Student: The target is large ribosomal subunit protein mL53, with this sequence: MAASAAQVVLKTVKSISVRFCPFESNVRATREFLYAVSSSRARSSNINCDVTVDVKHDKSEPVINIIFGDGDRLVMKGAHLTTGEMLSAFNSRCIAKNQKVEEGTKK

The starting binder is this nanobody: ELQLVESGGGLVQAGGSLTVSCAASGFTVSTVSMGWSRQAPGKERELVAAIKPDGSTYYADTVKGRFTISRDNAKNTLYLQMNSLKPEDTAMYYCAAHVIPRYGPDIRTYDYWGQGTQVTVSG

Backbone model:
Amino acid sequence: MAASAAQVVLKTVKSISVRFCPFESNVRATREFLYAVSSSRARSSNINCDVTVDVKHDKSEPVINIIFGDGDRLVMKGAHLTTGEMLSAFNSRCIAKNQKVEEGTKK
Amino acid sequence: ELQLVESGGGLVQAGGSLTVSCAASGFTVSTVSMGWSRQAPGKERELVAAIKPDGSTYYADTVKGRFTISRDNAKNTLYLQMNSLKPEDTAMYYCAAHVIPRYGPDIRTYDYWGQGTQVTVSG
Repeated sequence: MAASAAQVVLKTVKSISVRFCPFESNVRATREFLYAVSSSRARSSNINCDVTVDVKHDKSEPVINIIFGDGDRLVMKGAHLTTGEMLSAFNSRCIAKNQKVEEGTKK
Repeated sequence: ELQLVESGGGLVQAGGSLTVSCAASGFTVSTVSMGWSRQAPGKERELVAAIKPDGSTYYADTVKGRFTISRDNAKNTLYLQMNSLKPEDTAMYYCAAHVIPRYGPDIRTYDYWGQGTQVTVSG
């Protein structure tokens, strides 16, 4: 089951920080994830969500750090994750958190 | 159009020095992260030096103290000064640039590479 960039909704997300070393072979999926969450559609779902890139050259593996509005964190160390795996993990958490927000507002 | 053209490679004796250059066009060298990678036959490509827009530099442990990365903004050129060369420094040396073309709010990044210049260190 693969997630797509078209399904990215940042409503429950406070920030996304992407750190990676360019010029290395293990960064393709991380670049694609960064592109997906920084797209016009994704940004329009939450204009207050910061998406940032930290470029390193120390051969460290890519790290994606996500902070949600409720304070929870998701850290993905994606040297061996596909873009689809990263998007699936991210989107499933966003969906679950949005359901809790909708349940709260109905009360 | 983005281009990176390396020059200055050649044959040098162990203990010698050599400077390789990378002329850039289509972008300004001071605005992006740039680096030098090398690849010997049968080996994986290795980043040996990099410089960020803010001027901070990074060196692989195998070249620290011997290699110096620099740039000349007036000539739009990246340099690698290589001193105390060893036979194991023999490789094709590639210039690279990490570029974010801004065509909208999205963040899409690319690595651009030159054709390489050969450095051969003989004992």

Every structure and outcome here comes from a model's prediction rather than an experiment.

In the first step, what does R108S in the binder's CDR3 do?

Tutor: Predicted affinity decreases sharply. R108 lies against target Y35, and with serine the model cannot place the binder reliably. Serine is probably too short to cover the aromatic ring as arginine does. The starting design remains the incumbent, the best so far, on which each step builds.

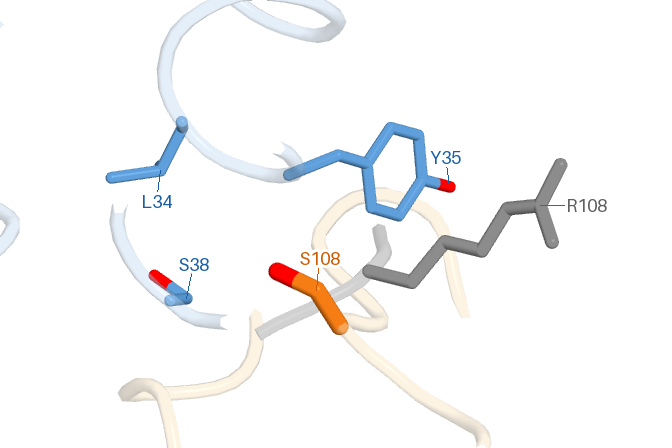
R108S beside target L34, Y35 and S38, with the old side chain gray, the new one orange and target residues blue. Throughout, dashed lines are the polar contacts of just the one model drawn; the text counts only contacts that most of the models share.

Student: What about A97I/I107W, both in CDR3?

Tutor: The pair is predicted to be strongly deleterious and is dropped. A97 only grazes target F23, while I107 nestles against target L34, S38 and V53 and hydrogen-bonds to S38 through its backbone. No dependable pose emerges for the variant. Added bulk may be the trouble, but either substitution could be responsible.

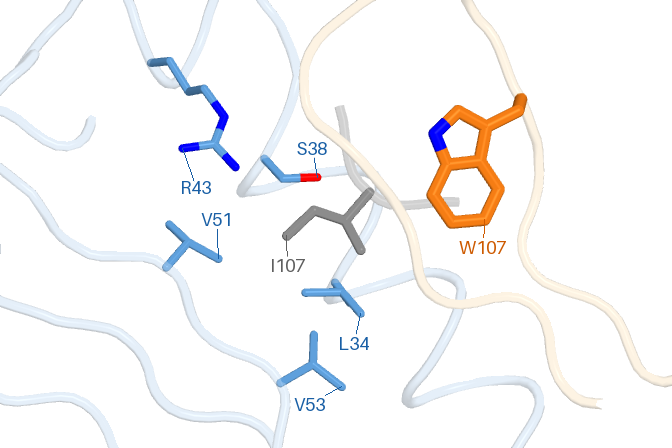
I107W laid onto the earlier pose, with target L34, S38, R43, V51 and V53.

Student: And G35S in CDR1?

Tutor: It is predicted to bind much more weakly, so the incumbent stays. G35 just brushes target F23, and the serine variant has no trustworthy pose. Glycine lacks a side chain, and there may be no room here for even a small one.

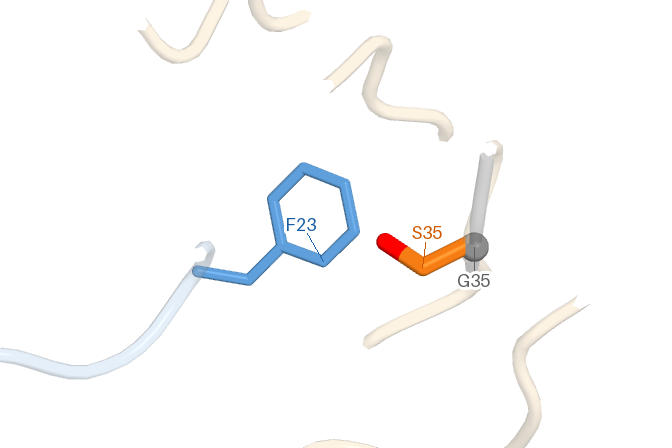
G35S laid onto the earlier pose, with target F23.

Student: How does H98F/P105R/D111V in CDR3 fare?

Tutor: Predicted affinity increases, and this becomes the incumbent. H98 touched target P22 and F23; F98 also reaches F20 and V55. V111 gives up aspartate's salt bridge to target R31 and hydrogen bond to the F23 backbone, but rests on P22 as well as F23. R105 retains proline's backbone hydrogen bond to target R43, while binder S33 loses its bond to target H57. Better coverage of a nonpolar patch plausibly outweighs the lost polar contacts, though this step cannot apportion credit.

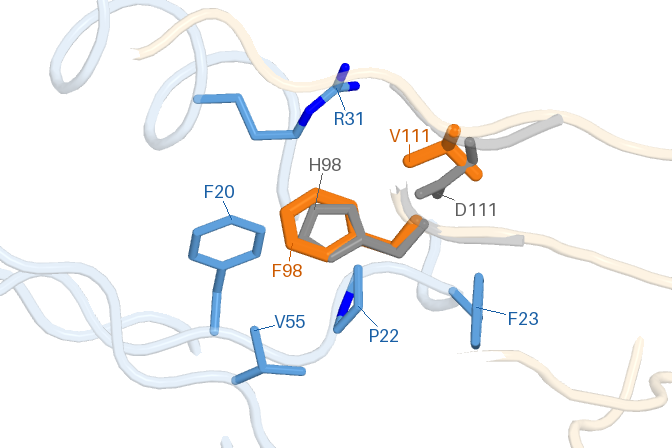
H98F/D111V with target F20, P22, F23, R31 and V55.

Student: What happens with A96F/I107W in the same loop?

Tutor: Predicted affinity is far lower, and neither substitution is kept. A96 sits against target F23, and I107 against L34, S38 and V53; with two large rings, the binder's placement becomes uncertain. Crowding is a reasonable guess, although I107W again comes with a partner that could share the blame.

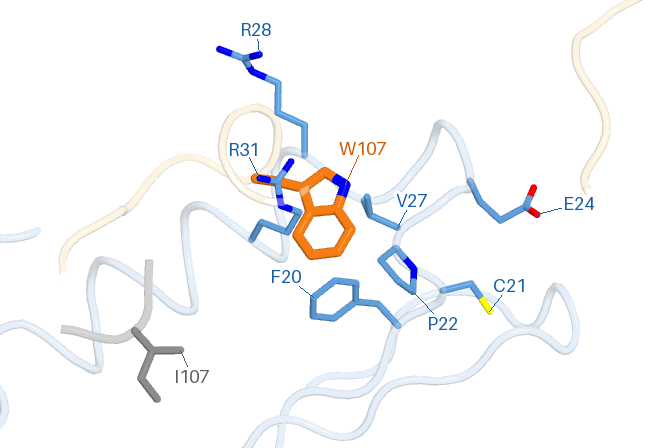
I107W laid onto the earlier pose, in a view including target F20, P22, E24 and R31.

Student: What does S33D do in CDR1?

Tutor: It is predicted to be beneficial and joins the incumbent. S33 only skimmed target F23, V55 and H57, whereas D33 presses against H57 and hydrogen-bonds to it. A carboxylate reaches farther than a serine hydroxyl and is a good acceptor for histidine, which probably explains the gain. Binder D106 also picks up a hydrogen bond to target S40.

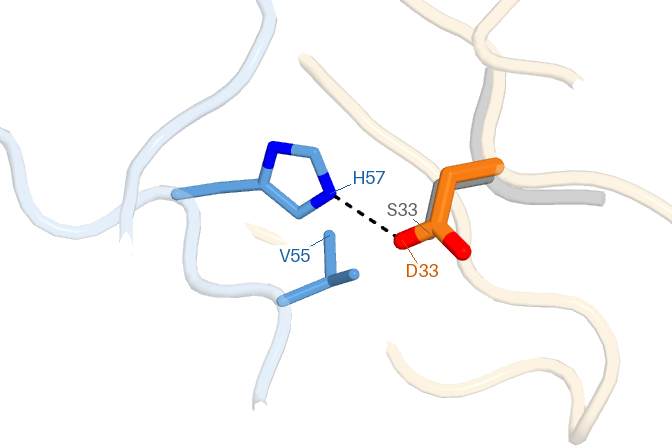
S33D with target V55 and H57.

Student: And K52E/Y58F/D106P, spanning CDR2 and CDR3?

Tutor: Predicted affinity decreases greatly, so the incumbent stands. K52 hydrogen-bonds to the backbone of target V55 and leans on H57, Y58 contacts target H57 and D58, and D106 touches target Y35 and S39 while bonding to S40. The variant yields no reliable pose, leaving the cause unresolved.

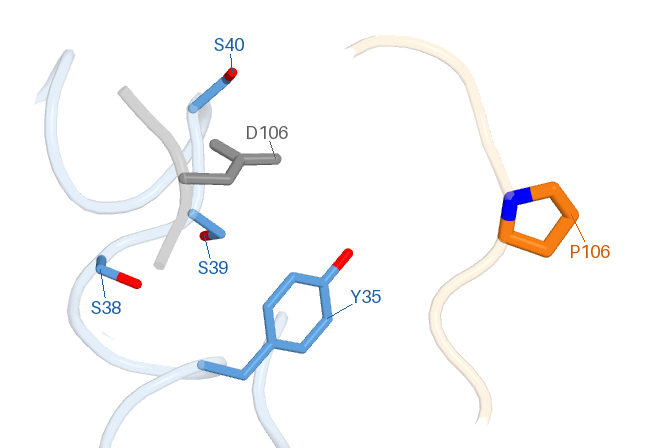
D106P laid onto the earlier pose, with target Y35, S38, S39 and S40.

Student: How about Y58F/I100V, in those same loops?

Tutor: That is predicted to be neutral and is not carried forward. F58 keeps target H57 but loses D58, and neither residue at binder position 100 has a lasting target contact. One hydrogen bond from D106 to target S40 disappears, as does the close approach of R105 to the similarly charged target R43, so small effects may cancel.

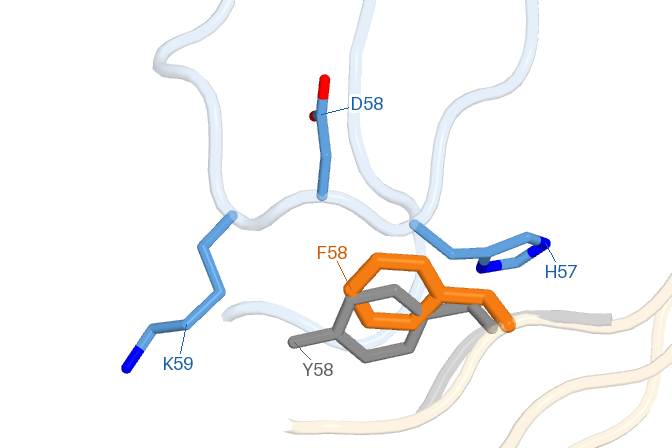
Y58F with target H57, D58 and K59.

Student: What comes of V29I/G104P/D106P, in CDR1 and CDR3?

Tutor: The variant is predicted to bind far more weakly and is discarded. Positions 29 and 104 make no persistent target contact before or after, and P106 loses aspartate's hold on target Y35, S39 and S40. Although F98 gains target V53, R105 loses its bond to R43 and I107 leaves L34 and S38. Two new prolines may distort this loop, but no substitution is isolated.

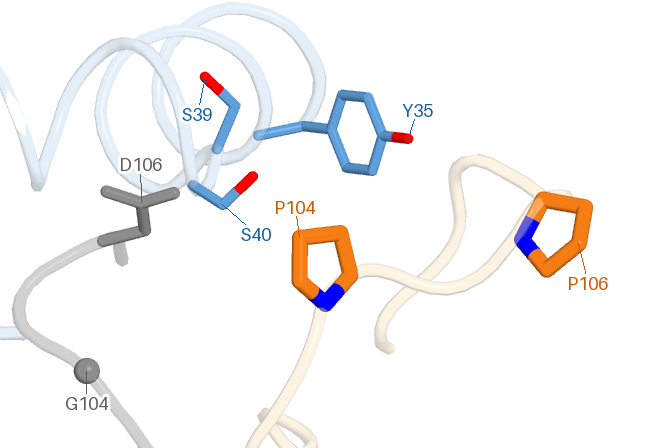
G104P/D106P with target Y35, S39 and S40, the old binder laid onto the new pose.

Student: And just Y58F/D106P?

Tutor: Predicted affinity is much lower, leaving the incumbent in place. F58 loses target D58, P106 has no stable partner, and the binder shifts. R105 parts from target R43, and new contacts, from F98 and I100 to target V53 and from Y110 to target L34, apparently fail to compensate. Since Y58F was tolerated alongside I100V, suspicion falls on proline in this particular loop sequence.

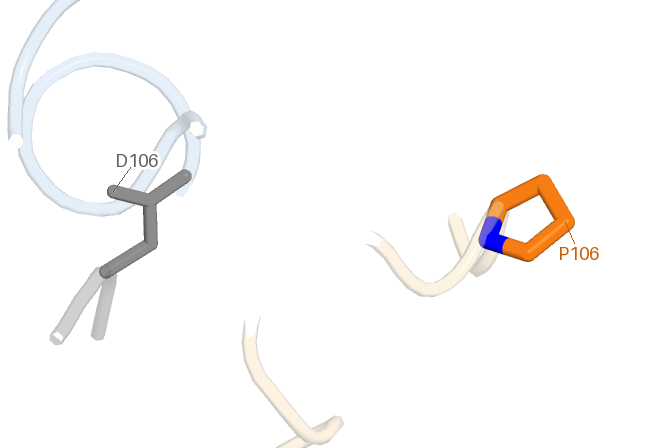
D106P, the old binder laid onto the new pose, with no target residue near enough to draw.

Student: What does the CDR3 reversion F98H do?

Tutor: It is predicted to be deleterious, so F98 stays. Histidine still meets target F20, P22 and F23 but misses V55, and binder I107 loses target V51. This single substitution supports phenylalanine's contribution, probably because a nonpolar ring suits the patch better than a polar one.

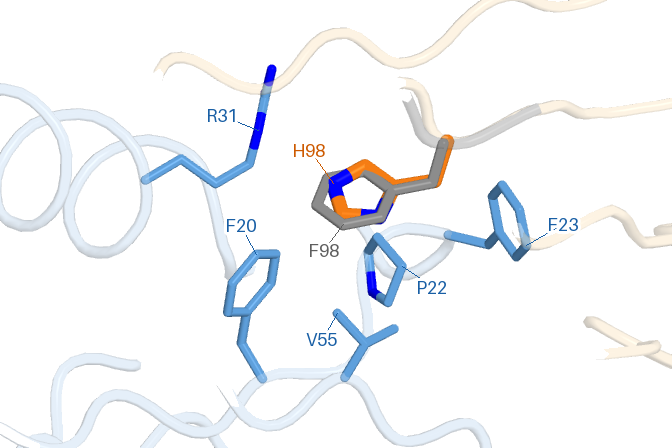
F98H with target F20, P22, F23, R31 and V55.

Student: And Y58F by itself?

Tutor: Predicted affinity is essentially unchanged, and the incumbent keeps tyrosine. The ring still lies on target H57, while the D58 contact goes and binder R105 is no longer close to target R43. The hydroxyl appears dispensable.

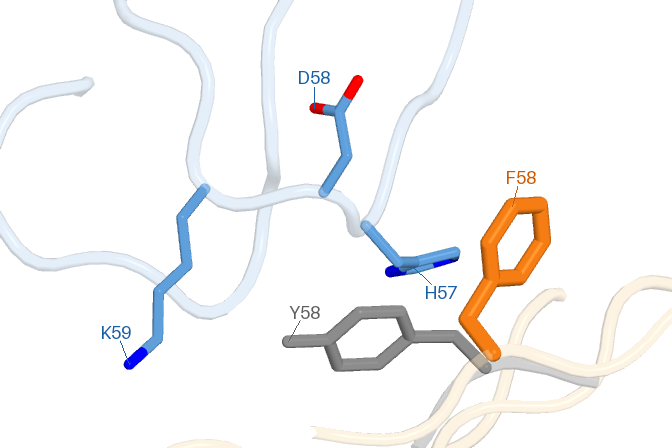
Y58F beside target H57, D58 and K59.

Student: What about K52H/F98L, in CDR2 and CDR3?

Tutor: The pair is predicted to be neutral and is not adopted. H52 stays against target H57 but lacks lysine's bond to the V55 backbone. L98 covers target P22, F23 and V55, losing F20. Position 98 may need hydrophobicity more than aromaticity, though the two substitutions could mask each other.

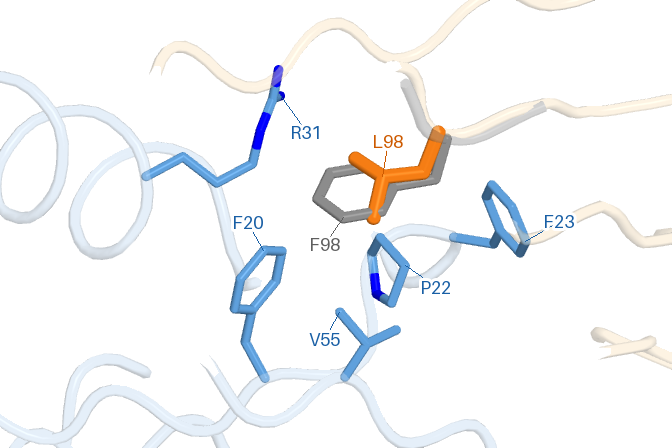
F98L with target F20, P22, F23, R31 and V55.

Student: How does P101T/D106P in CDR3 turn out?

Tutor: It is predicted to bind more tightly and becomes the incumbent. Position 101 has no steady partner either way. P106 rests on target Y35, giving up S39 and the bonds to S40. Binder I100 now reaches target V53, and R105 settles against S38 and S40 while losing its backbone bond to R43; I107 lets go of target V51 and V53. Removing one proline may let the loop accommodate another, which would fit the poor predictions for D106P with P101 present. P101T alone is untested, however.

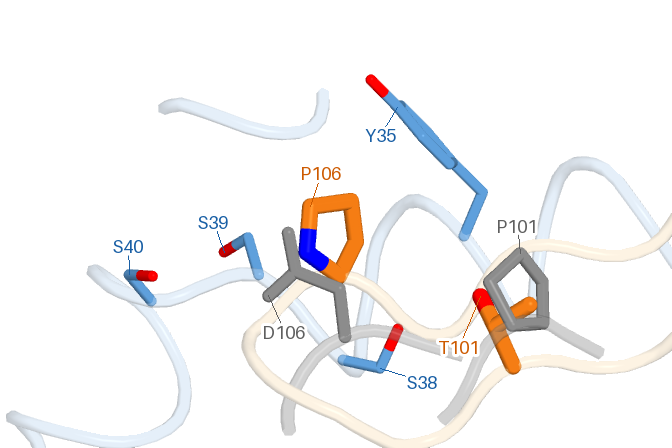
P101T/D106P with target Y35, S38, S39 and S40.

Student: What follows from D33P/T101R, in CDR1 and CDR3?

Tutor: Predicted affinity decreases steeply, and both are rejected. P33 touches target V55 instead of bonding to H57, while R101, like threonine, finds no regular partner. K52 gains packing on target V55, and R105 draws away from S38 and R43. Losing the H57 bond is a plausible cause, but T101R may contribute.

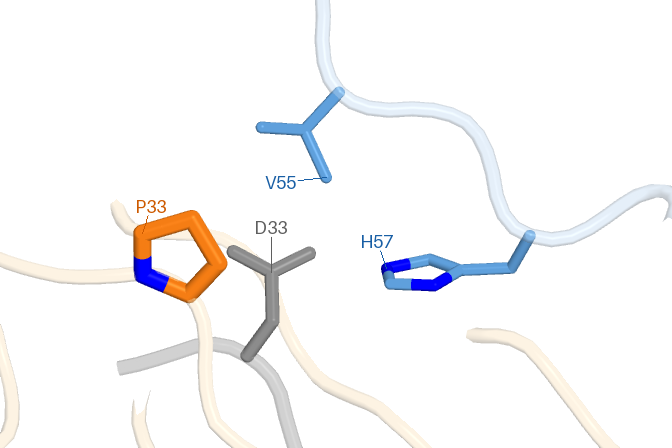
D33P with target V55 and H57.

Student: And the CDR3 reversion V111D?

Tutor: Predicted affinity is far lower, so valine stays. Aspartate recovers the salt bridge to target R31 but abandons P22 and F23. Covering those nonpolar rings seems worth more than the charge pair, perhaps because a carboxylate is costly to strip of water.

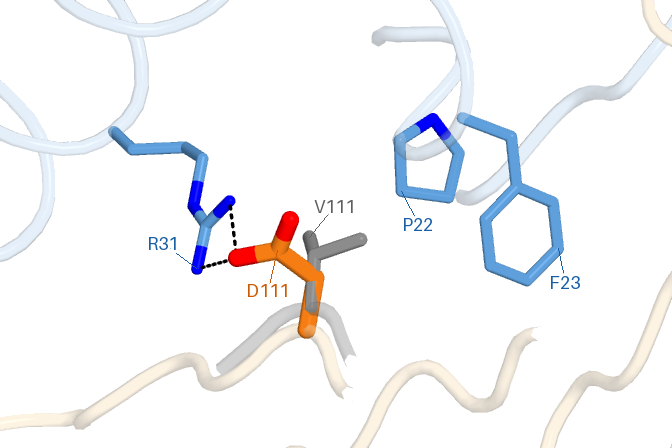
V111D with target P22, F23 and R31.

Student: What about T109V, also in CDR3?

Tutor: It is predicted to be highly deleterious and is not kept. Valine preserves the backbone hydrogen bond to target R31 and contacts F20 and R31, but loses threonine's side-chain bond to R31. Binder R105 also slips off target S38. The two side chains are similar in shape, so the hydroxyl probably makes the difference.

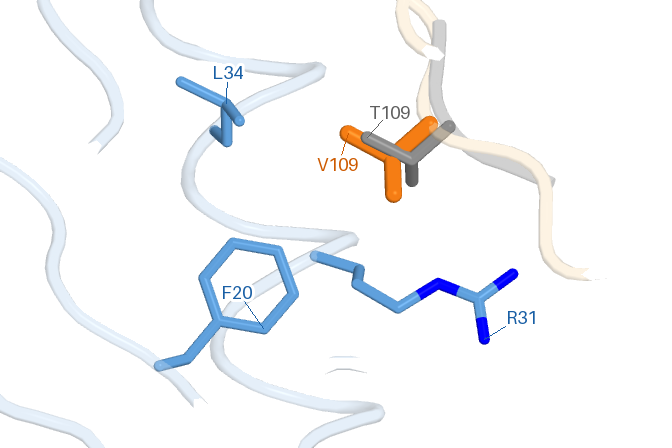
T109V with target F20, R31 and L34.

Student: Which design is best overall?

Tutor: The incumbent carrying S33D/H98F/P101T/P105R/D106P/D111V. Its predicted affinity is far higher than the starting design's, and its interface is modelled with confidence.

Its sequence is: ELQLVESGGGLVQAGGSLTVSCAASGFTVSTVDMGWSRQAPGKERELVAAIKPDGSTYYADTVKGRFTISRDNAKNTLYLQMNSLKPEDTAMYYCAAFVITRYGRPIRTYVYWGQGTQVTVSG

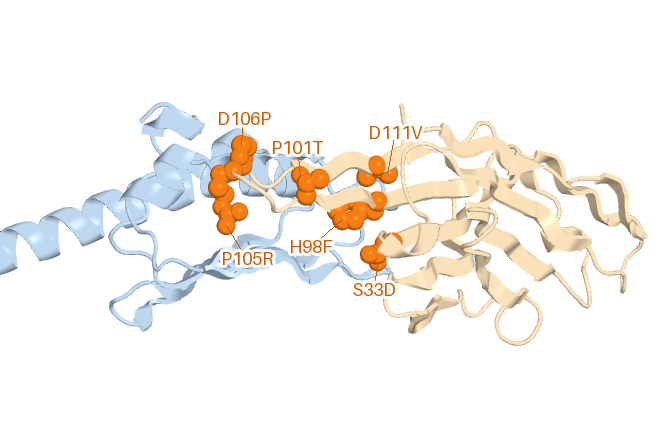
The whole final complex, with the target pale blue, the binder pale orange and side chains that differ from the start as orange spheres.

Student: So what does this target want from a binder?

Tutor: The predictions favor nonpolar cover around target F20, P22, F23 and V55. Binder F98 and V111 supply it, with L47, A96 and W113 also surrounding F23, and leucine may serve at 98. They favor polar groups at two specific places: D33 bonding to target H57, and the T109 hydroxyl bonding to target R31. Binder L47, A50, K52 and a ring at 58, either tyrosine or phenylalanine, enclose H57.

Along the target helix bearing L34, Y35 and S38, they favor binder I107 and the long side chain of R108, with P106 favored only in company with P101T. They argue against histidine at 98, aspartate at 111, valine at 109, and serine at 35 or 108. Less certainly, because those substitutions came in pairs, they also discourage proline at 33 and extra bulk at 96, 97 or 107.